The target is a HEPN domain-containing protein from Pseudomonadota.
Target sequence: MSGIPFTNRELRRAWRELSAIAAPSNGVARKNPHRLLLFYAVECGLKAVWLKRQSRDLFDCDDIDDKGHNLRQLLKDLRVGASLSLPENLQLQPVIRNGNDQPRNGGVSILHQAWRYGGECASPTDQDCEDQLQRVLNWIQGELK
Starting binder, a 74-residue minibinder: SSSAEERRREAEEDYEEAKAKLREMREEMMEMVEEQYEKGKIDEEKREEQLELVEEMFERAFEEAEEDFEEAIQ

Modelled complex:
């Protein structure tokens, strides 16, 4: 399955503007819509860093097939180091269905799903995940200047 | 109703709930962009650019929700 290719210019535009939209107001914690856009901003930014290092202009179908929408794989391929790694396993707050707790677990890819549906991360917490994404975003800014 | 039919109904309910949530989230983000414009933090060109990106990102989110639904009913 392939997604839609994007140019370096498009990815940098999305990274800049989504970062601005997702930025927390002074003293106000992010909500799930901000976190979702933060996730997308990081994704766009990481793809732009990848293209810069490859001296390429298009994040094409081969890149999508190789890296997909997996932020952990992108970070690993960019060799950002352990301090910027995203959690390997996420545990959302369970929901009760048919009288039983329904556990919800997965890799970092479920993070944007959770925030898309208004879910809540239990371990790591929403705030822990947000903080790590923000650290990655700060690193991206240094790489793209 | 069968067990498979019950699972499909639950998937349909989850999907409708996801879409409703996404519409609320999109509205909230668009209101925030409008607020930044009204406060003079961004100009009209930037406002249009940011609104367009919010629309694009939520369109992607709606598509991903649809894919989740299709996977759930396989």
């Amino acid at each position: 399955m392939s997604g839609i290719p994007f140019t370096n210019r498009e990815l940098r535009r999305a990274w800049r503007e989504l970062s601005a939209i997702a930025a927390p107001s002074n003293g106000v914690a992010r909500k799930n819509p901000h976190r979702l856009l933060l996730f997308y901003a990081v994704e766009c930014g990481l793809k732009a860093v990848w293209l810069k290092r490859q001296s390429r202009d298009l994040f094409d179908c081969d890149d999508i097939d190789d890296k997909g929408h997996n932020l952990r794989q992108l970070l690993k391929d960019l060799r950002v180091g352990a301090s910027l790694s995203l959690p390997e396993n996420l545990q959302l707050q369970p929901v009760i269905r048919n009288g039983n707790d329904q556990p919800r677990n997965g890799g970092v890819s479920i993070l944007h799903q959770a925030w898309r549906y208004g879910g809540e991360c239990a371990s790591p917490t929403d705030q822990d995940c947000e903080d790590q994404l923000q650290r990655v975003l700060n690193w991206i800014q240094g790489e793209l200047k | 109703s069968s067990s498979a039919e019950e699972r499909r109904r639950e998937a349909e309910e989850d999907y409708e709930e996801a879409k409703a949530k996404l519409r609320e989230m999109r509205e909230e983000m668009m209101e925030m962009v409008e607020e930044q414009y009204e406060k003079g933090k961004i100009d009209e060109e930037k406002r249009e650019e940011q609104l367009e990106l919010v629309e694009e990102m939520f369109e992607r989110a709606f598509e991903e929700a649809e894919e989740d639904f299709e996977e759930a009913i396989q």
Every structure and every outcome below is a model's prediction; none of it has been measured at the bench.

Binder with A61I: a stronger predicted hit than the template, so the mutation is carried forward. Position 61 sits on the binder's helix 2. As alanine it touches only the target's R116; as isoleucine it reaches Y40 as well and keeps R116. Nearby, binder L22 now meets Y117 and E28 meets P33, while M29 trades H34 for L36. V54 loses I21 and R60 loses Y40, so the gain isn't free. The likely reason is size: alanine is too short to cover much of this surface, and isoleucine brings more nonpolar bulk to it.

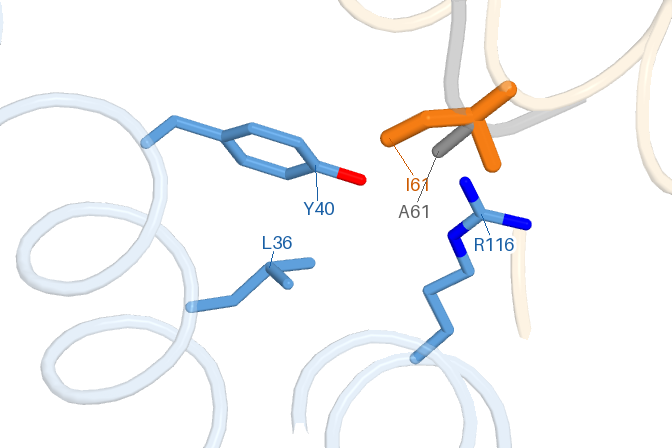
Close-up of A61I, with the old side chain in gray, the new one in orange and the target's L36, Y40 and R116 in blue. Dashes in these pictures mark polar contacts in a single prediction; the text counts only contacts that most of the models share.

Looked at L53W today. Predicted call: reduces binding, and by a large margin. The template stays as it was. L53 is on helix 2 of the binder, where its side chain lies against the target's R13, A14, E17 and L18. With tryptophan there, the model no longer settles on a pose it can trust, so there are no new contacts to compare. Tryptophan is far larger than leucine, and a plausible inference is that this spot has no room for it.

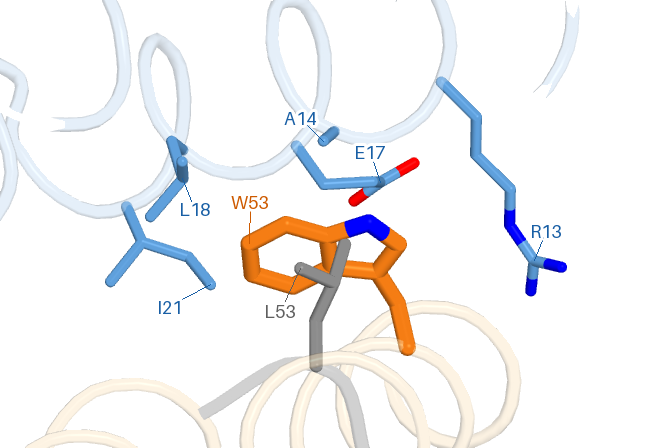
Close-up of L53W with the target's R13, A14, E17, L18 and I21.

One would expect the M25A + L53M + E64R variant, compared with the template, to bind the target much more weakly. It is set aside. In the template, M25 on helix 1 rests against the target's N32, P33 and R116, and L53 covers R13, A14, E17 and L18. E64 on helix 2 hydrogen-bonds to H69 and forms a salt bridge with R116. None of the three replacements can be placed reliably. E64R puts a positive charge where the template pairs a negative one with R116, which probably hurts, but M25A also strips away nonpolar surface. The round can't divide the blame.

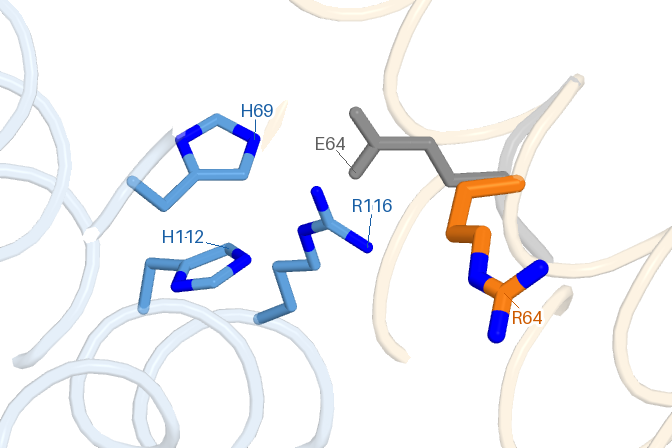
Close-up of E64R, the variant laid onto the earlier design's pose, with the target's H69, H112 and R116.

The M29I variant, set against the template, is predicted to be a stronger binder of the target, and it becomes the new template. Residue 29 is on helix 1 and faces a nonpolar patch of the target. Methionine touches P33, L36 and L37 there; isoleucine keeps P33 and L37 but gives up L36. The other changes are close by on the same helix: E31 and E35 of the binder both form salt bridges with the target's R30, and M32 also leans on R30. Since the mutated residue itself loses a contact, the improvement may owe more to those new charge pairs than to isoleucine's own touch.

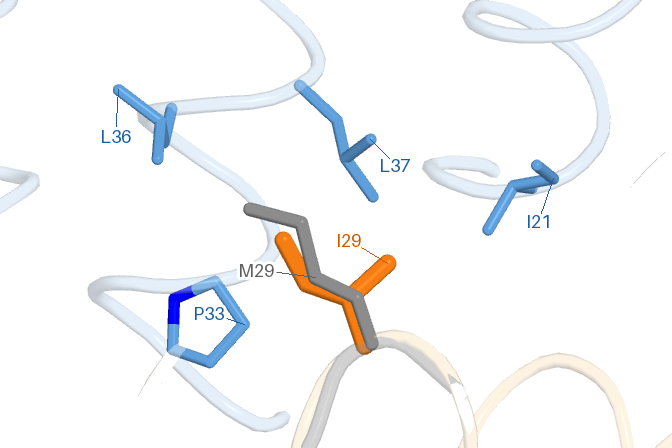
Close-up of M29I with the target's I21, P33, L36 and L37.

The sequence containing M57Y binds the target far more loosely in the model, and the template is kept. M57 lies on helix 2, against the target's L18, L37 and Y40. Tyrosine holds on to L18 and Y40, adds A14 and C44, and loses L37. Further off, K21 and L22 of the binder let go of Y117, and M25 loses N32. There are gains too: E28 pairs with K31, M32 meets H34 and I61 meets L36. A rigid ring with a polar hydroxyl probably suits this nonpolar spot less well than flexible methionine, though the contacts alone don't account for so large a drop.

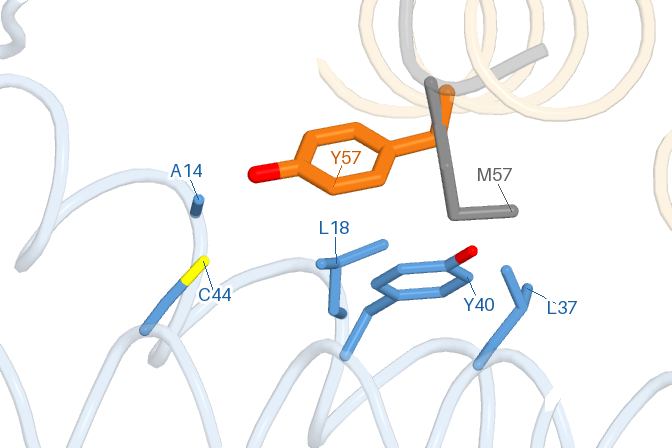
Close-up of M57Y with the target's A14, L18, L37, Y40 and C44.

Binder with E10Q + M32R + I61V: a weaker predicted hit than the template, and not carried forward. On helix 1, E10 has only a slight contact with the target's R97 and N98, and glutamine keeps just the R97 part. On helix 2, valine at 61 still touches Y40 and R116. The clearest change is at position 32 on helix 1. Methionine there packs against I21, R30 and L37; arginine abandons all three and goes to S25 and H34, with a hydrogen bond to H34. Elsewhere K21 and L22 lose Y117, while D68 gains a salt bridge with R116. Giving up nonpolar contact for a charged side chain is the likeliest cost, but the three mutations were not tested apart.

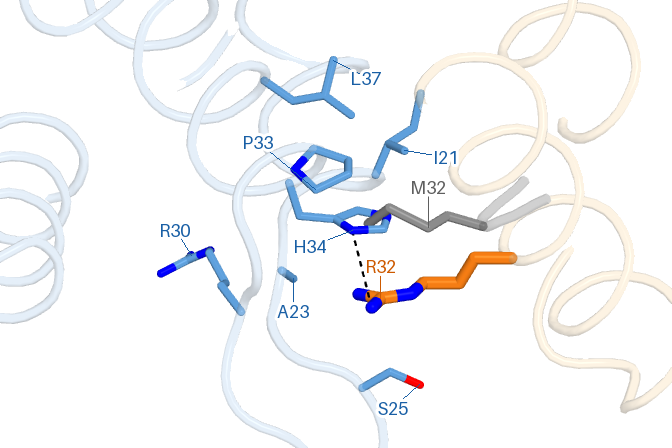
Close-up of M32R with the target's I21, A23, S25, R30, P33, H34 and L37.

Looked at E67A today. Predicted call: does nothing much to binding. The template stays as it was. E67, on helix 2 of the binder, touches only M1, the target's first residue. Alanine has no lasting contact with the target at all. The inference is that the M1 contact contributes little, so losing it costs little.

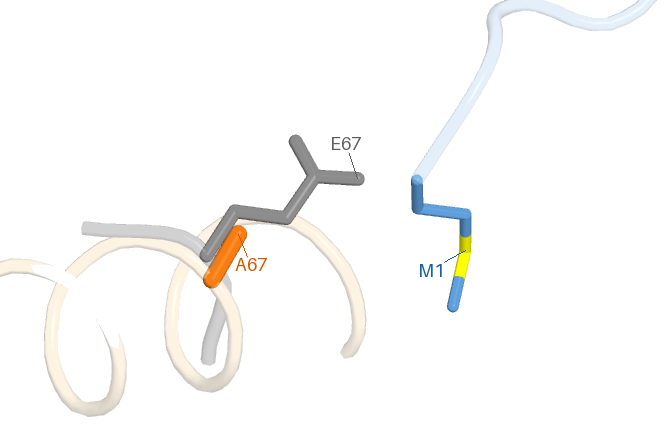
Close-up of E67A with the target's M1.

One would expect the E10A + M25E + L53F variant, compared with the template, to bind the target much more weakly. It goes no further. The template's E10 has only a faint contact with the target's R97 and N98. M25 packs against N32, P33 and L36, and L53 against A14, E17 and L18. With all three replaced, no dependable pose emerges, so the new side chains can't be assigned contacts. M25E sets a negative charge where a nonpolar side chain had been, and L53F adds a bulky ring; either could be at fault, and the round doesn't say which.

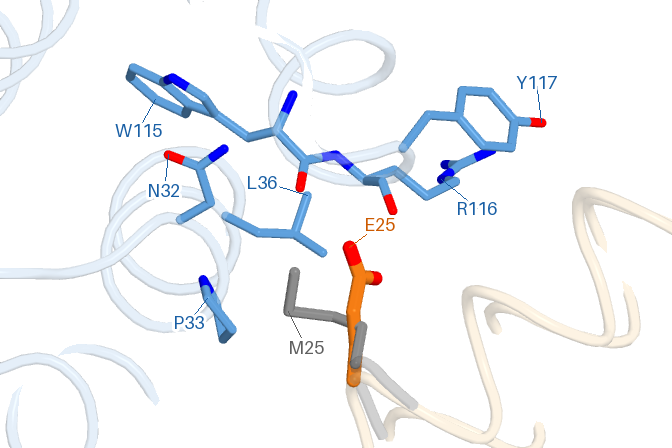
Close-up of M25E with the target's N32, P33, L36, W115, R116 and Y117.

The E49D variant, set against the template, is predicted to be an equivalent binder of the target, and the template is unchanged. E49 is on helix 2, in a salt bridge with the target's R13 but also close to E17, which carries the same negative charge. Aspartate keeps both the attraction and the repulsion. Its backbone also hydrogen-bonds to R13, and neighboring L53 picks up a contact with R13. The two residues carry the same charge, which probably explains why so little changes.

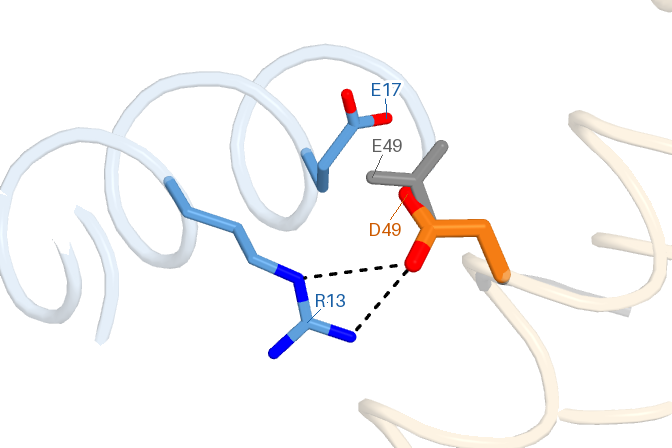
Close-up of E49D with the target's R13 and E17.

The sequence containing L22T + E49P + Q50R binds the target more loosely by prediction, so the template stands. L22 on helix 1 packs against the target's R116 and Y117; threonine only grazes them. On helix 2, E49 gives up its salt bridge with R13 when it becomes proline, leaving a marginal contact. Position 50 fares better: glutamine's hydrogen bond to E17 becomes arginine's salt bridge with E17, and I21 is still covered. On helix 1, E31 loses its pairing with R30. Proline is a poor fit inside a helix and has no charge to offer R13, so it is a reasonable suspect, but L22T could matter as well.

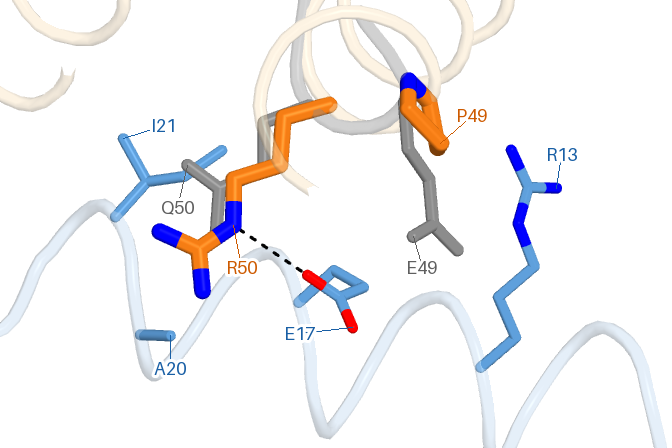
Close-up of Q50R and E49P with the target's R13, E17, A20 and I21.

Binder with I29F: a weaker predicted hit than the template, which is retained. Phenylalanine at this helix 1 position touches the target's P33, L36 and L37, one residue more than isoleucine, which meets only P33 and L37. Across the interface, however, M57 on helix 2 loses its contact with L37. One inference is that the larger ring takes up space near L37 that M57 had been using. More contact at one position doesn't guarantee a better interface.

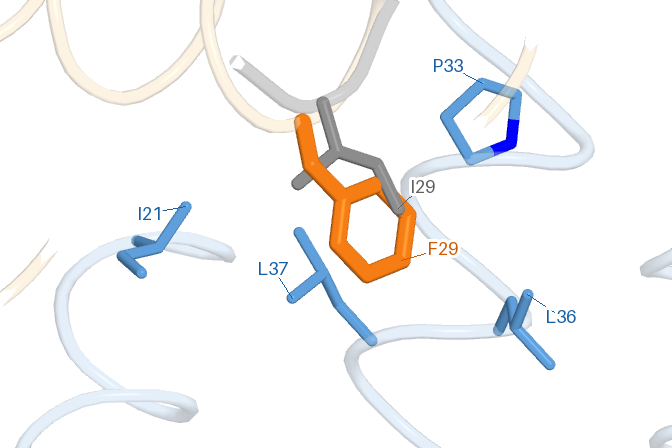
Close-up of I29F with the target's I21, P33, L36 and L37.

Looked at A18K + K39E + L53V today. Predicted call: enhances binding. All three mutations go into the new template. At position 18 on helix 1, lysine touches the target's Y117, just as alanine does. K39, also on helix 1, has only a slight contact with S25 and N26, and glutamate has no lasting one. On helix 2, L53 covers A14, E17 and L18; valine, though smaller, covers those and R13. Around it, binder E49 forms a salt bridge with R16 and E52 forms one with R13, while K46 comes close to R16, a like charge. Valine's modest size may suit position 53, but the gain belongs to the set, since no mutation was tried alone.

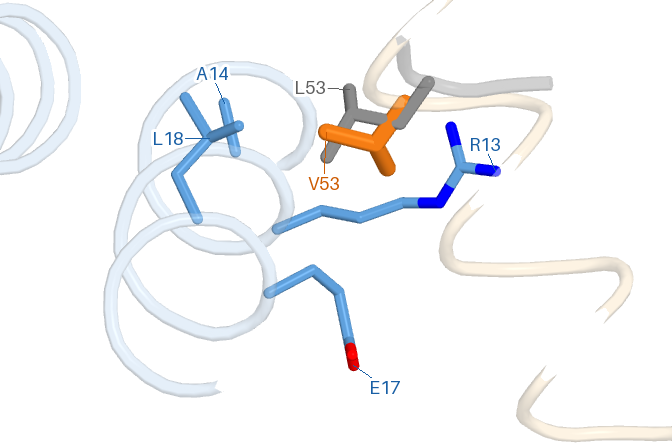
Close-up of L53V with the target's R13, A14, E17 and L18.

One would expect the M25I + E35L + E64W variant, compared with the template, to bind the target more weakly. It is dropped. M25 on helix 1 spans the target's N32, P33, L36 and R116, and isoleucine keeps only P33. E35, on the same helix, has a salt bridge with R30 that leucine can't form. On helix 2, E64 hydrogen-bonds to H69 and pairs with R116; tryptophan instead packs against Y40, H69 and H112. Two salt bridges to target arginines disappear together, a likely part of the loss, though the shares can't be separated.

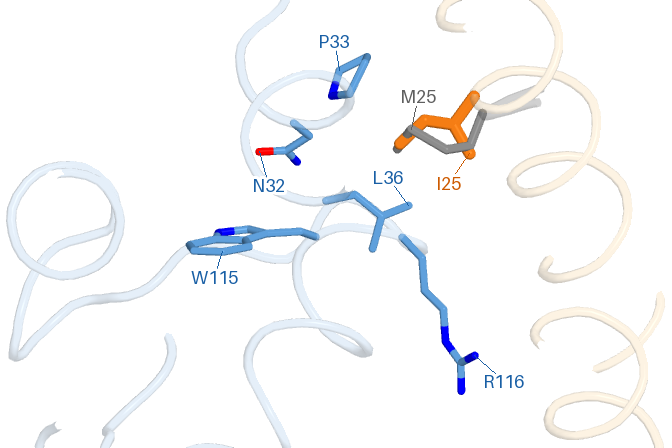
Close-up of M25I with the target's N32, P33, L36, W115 and R116.

The I61E variant, set against the template, is predicted to be a weaker binder of the target, so isoleucine stays. On paper glutamate does well at this helix 2 position: it still touches the target's Y40 and R116, and it adds a hydrogen bond to Y40 and a salt bridge with R116. M57 gains L36, while M32 loses L37. The contact list doesn't explain the result. A possible reason is that a charged side chain pays a cost for leaving water that its new partners don't repay.

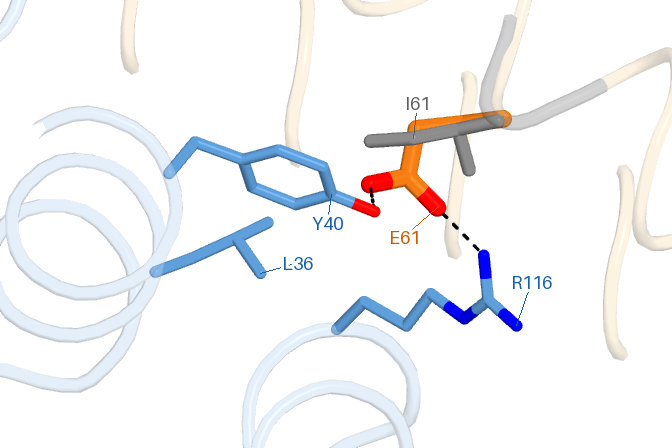
Close-up of I61E with the target's L36, Y40 and R116.

The sequence containing L22Y binds the target far more loosely in the model, and the template is kept. Like leucine, tyrosine at this helix 1 position packs against the target's R116 and Y117, and it adds a hydrogen bond to R116. The losses are elsewhere: K21's side chain no longer hydrogen-bonds to the backbone of Y117, and M32 loses L37. Tyrosine's extra bulk may disturb its neighbors, but these contacts don't fully explain a drop this large.

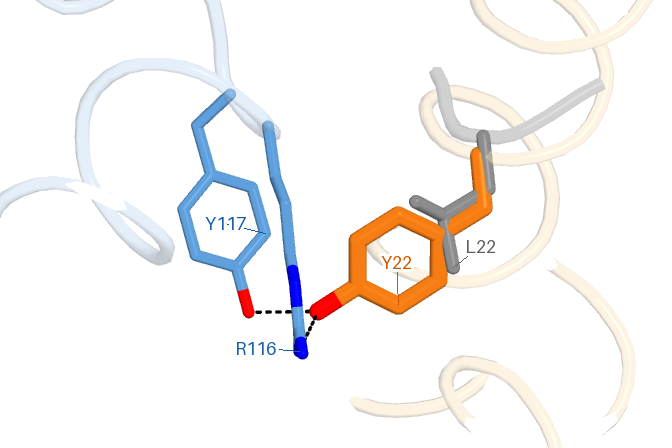
Close-up of L22Y with the target's R116 and Y117.

Binder with V53K: a weaker predicted hit than the template, and not carried forward. Valine on helix 2 touches the target's R13, A14, E17 and L18. Lysine keeps A14 and L18, but its positive charge now sits near that of R13. E49 also loses its salt bridge with R16, and M25 loses R116. One gain is that Q36's side chain hydrogen-bonds to the backbone of A20. Repulsion between lysine and R13 is the simplest inference.

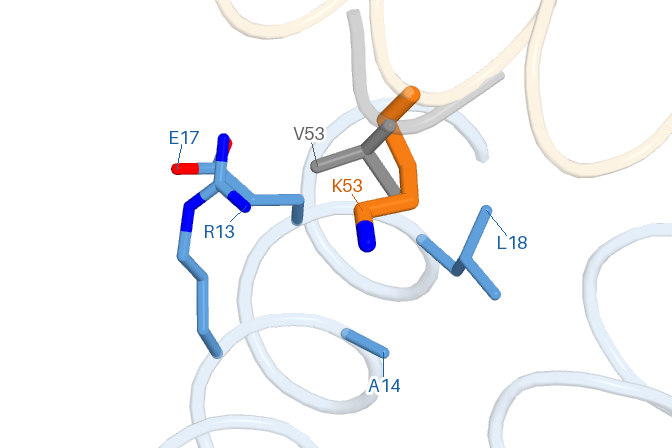
Close-up of V53K with the target's R13, A14, E17 and L18.

Looked at V54A today. Predicted call: does nothing much to binding. The template is unchanged. V54, on helix 2, has only a marginal contact with the target's I21, and alanine's is just as marginal. With so little contact at stake, trimming the side chain probably has little to act on.

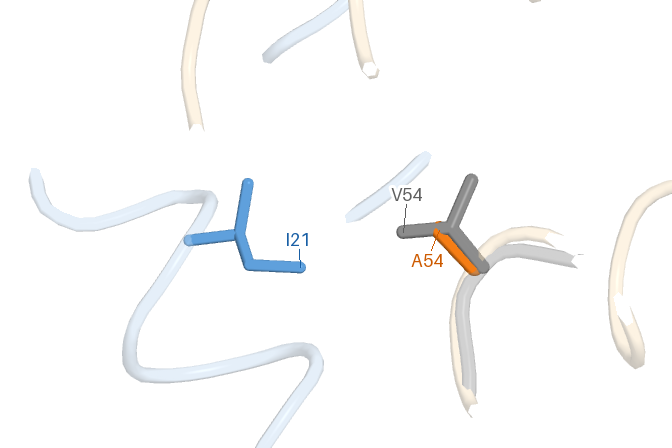
Close-up of V54A with the target's I21.

One would expect the E10F + Q36K + R60E variant, compared with the template, to bind the target about as tightly. The template is kept. Position 10 on helix 1 has no lasting contact with the target before or after. Q36, on the same helix, hydrogen-bonds to N26; lysine instead touches I21, and its side chain hydrogen-bonds to the backbone of A23. On helix 2, R60 packs against F6, and glutamate only grazes it. The contacts that change look minor or replaceable, though small opposing effects could also be canceling out.

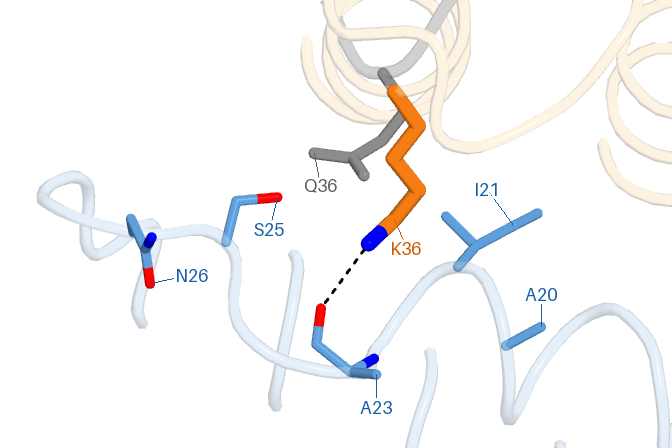
Close-up of Q36K with the target's A20, I21, A23, S25 and N26.

The best design is therefore the template from the A18K + K39E + L53V round, which also carries A61I and M29I. It is predicted to be a far stronger binder than the starting sequence.
Final binder: SSSAEERRREAEEDYEEKKAKLREMREEIMEMVEEQYEEGKIDEEKREEQLEVVEEMFERIFEEAEEDFEEAIQ

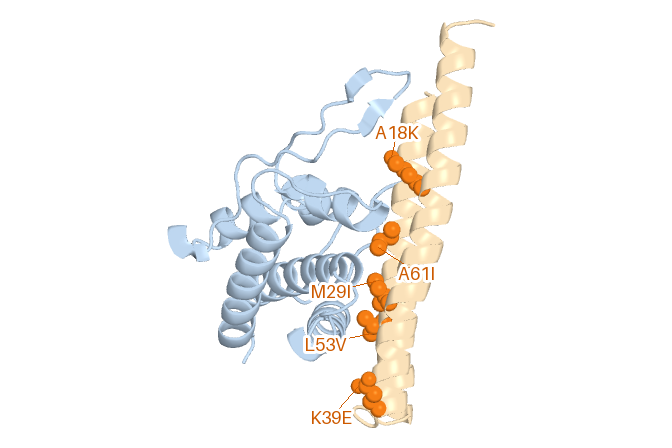
The whole final complex, with the target in pale blue, the binder in pale orange and the side chains that differ from the start as orange spheres.

What the predictions favor is a nonpolar core ringed by well-placed charges. Positions 22, 25, 29, 32, 53, 57 and 61 carry the core, against target residues such as A14, L18, P33, L37, Y40 and the side of the interface around R116 and Y117. Fit matters there as much as greasiness. At 61, isoleucine beats both alanine and glutamate. At 29, isoleucine beats both methionine and phenylalanine. At 53, valine belongs to a winning set, while tryptophan and lysine each lose on their own. Leucine at 22 and methionine at 57 are both preferred to tyrosine. Methionine looks worth keeping at 25 and 32, with less certainty, because every replacement there was tested alongside other mutations.

Around that core, the target's arginines call for negative charge. In the final model, binder E49, E52 and E56 pair with R13, E49 also with R16, E31 and E35 with R30, and E64 with R116. Aspartate serves as well as glutamate at 49. The losing sets that removed the charge at 35, 49 or 64 agree with this picture but don't prove it for any one position. Q50, and K46 with its positive charge, suit the target's E17.

The things to avoid are large aromatic rings at 22, 29, 53 and 57, and charged side chains at 53 and 61, even where a new salt bridge looks attractive. Positions 54 and 67 tolerate alanine, and 10, 36 and 60 tolerate change at least as a group, so they are the freer places to vary.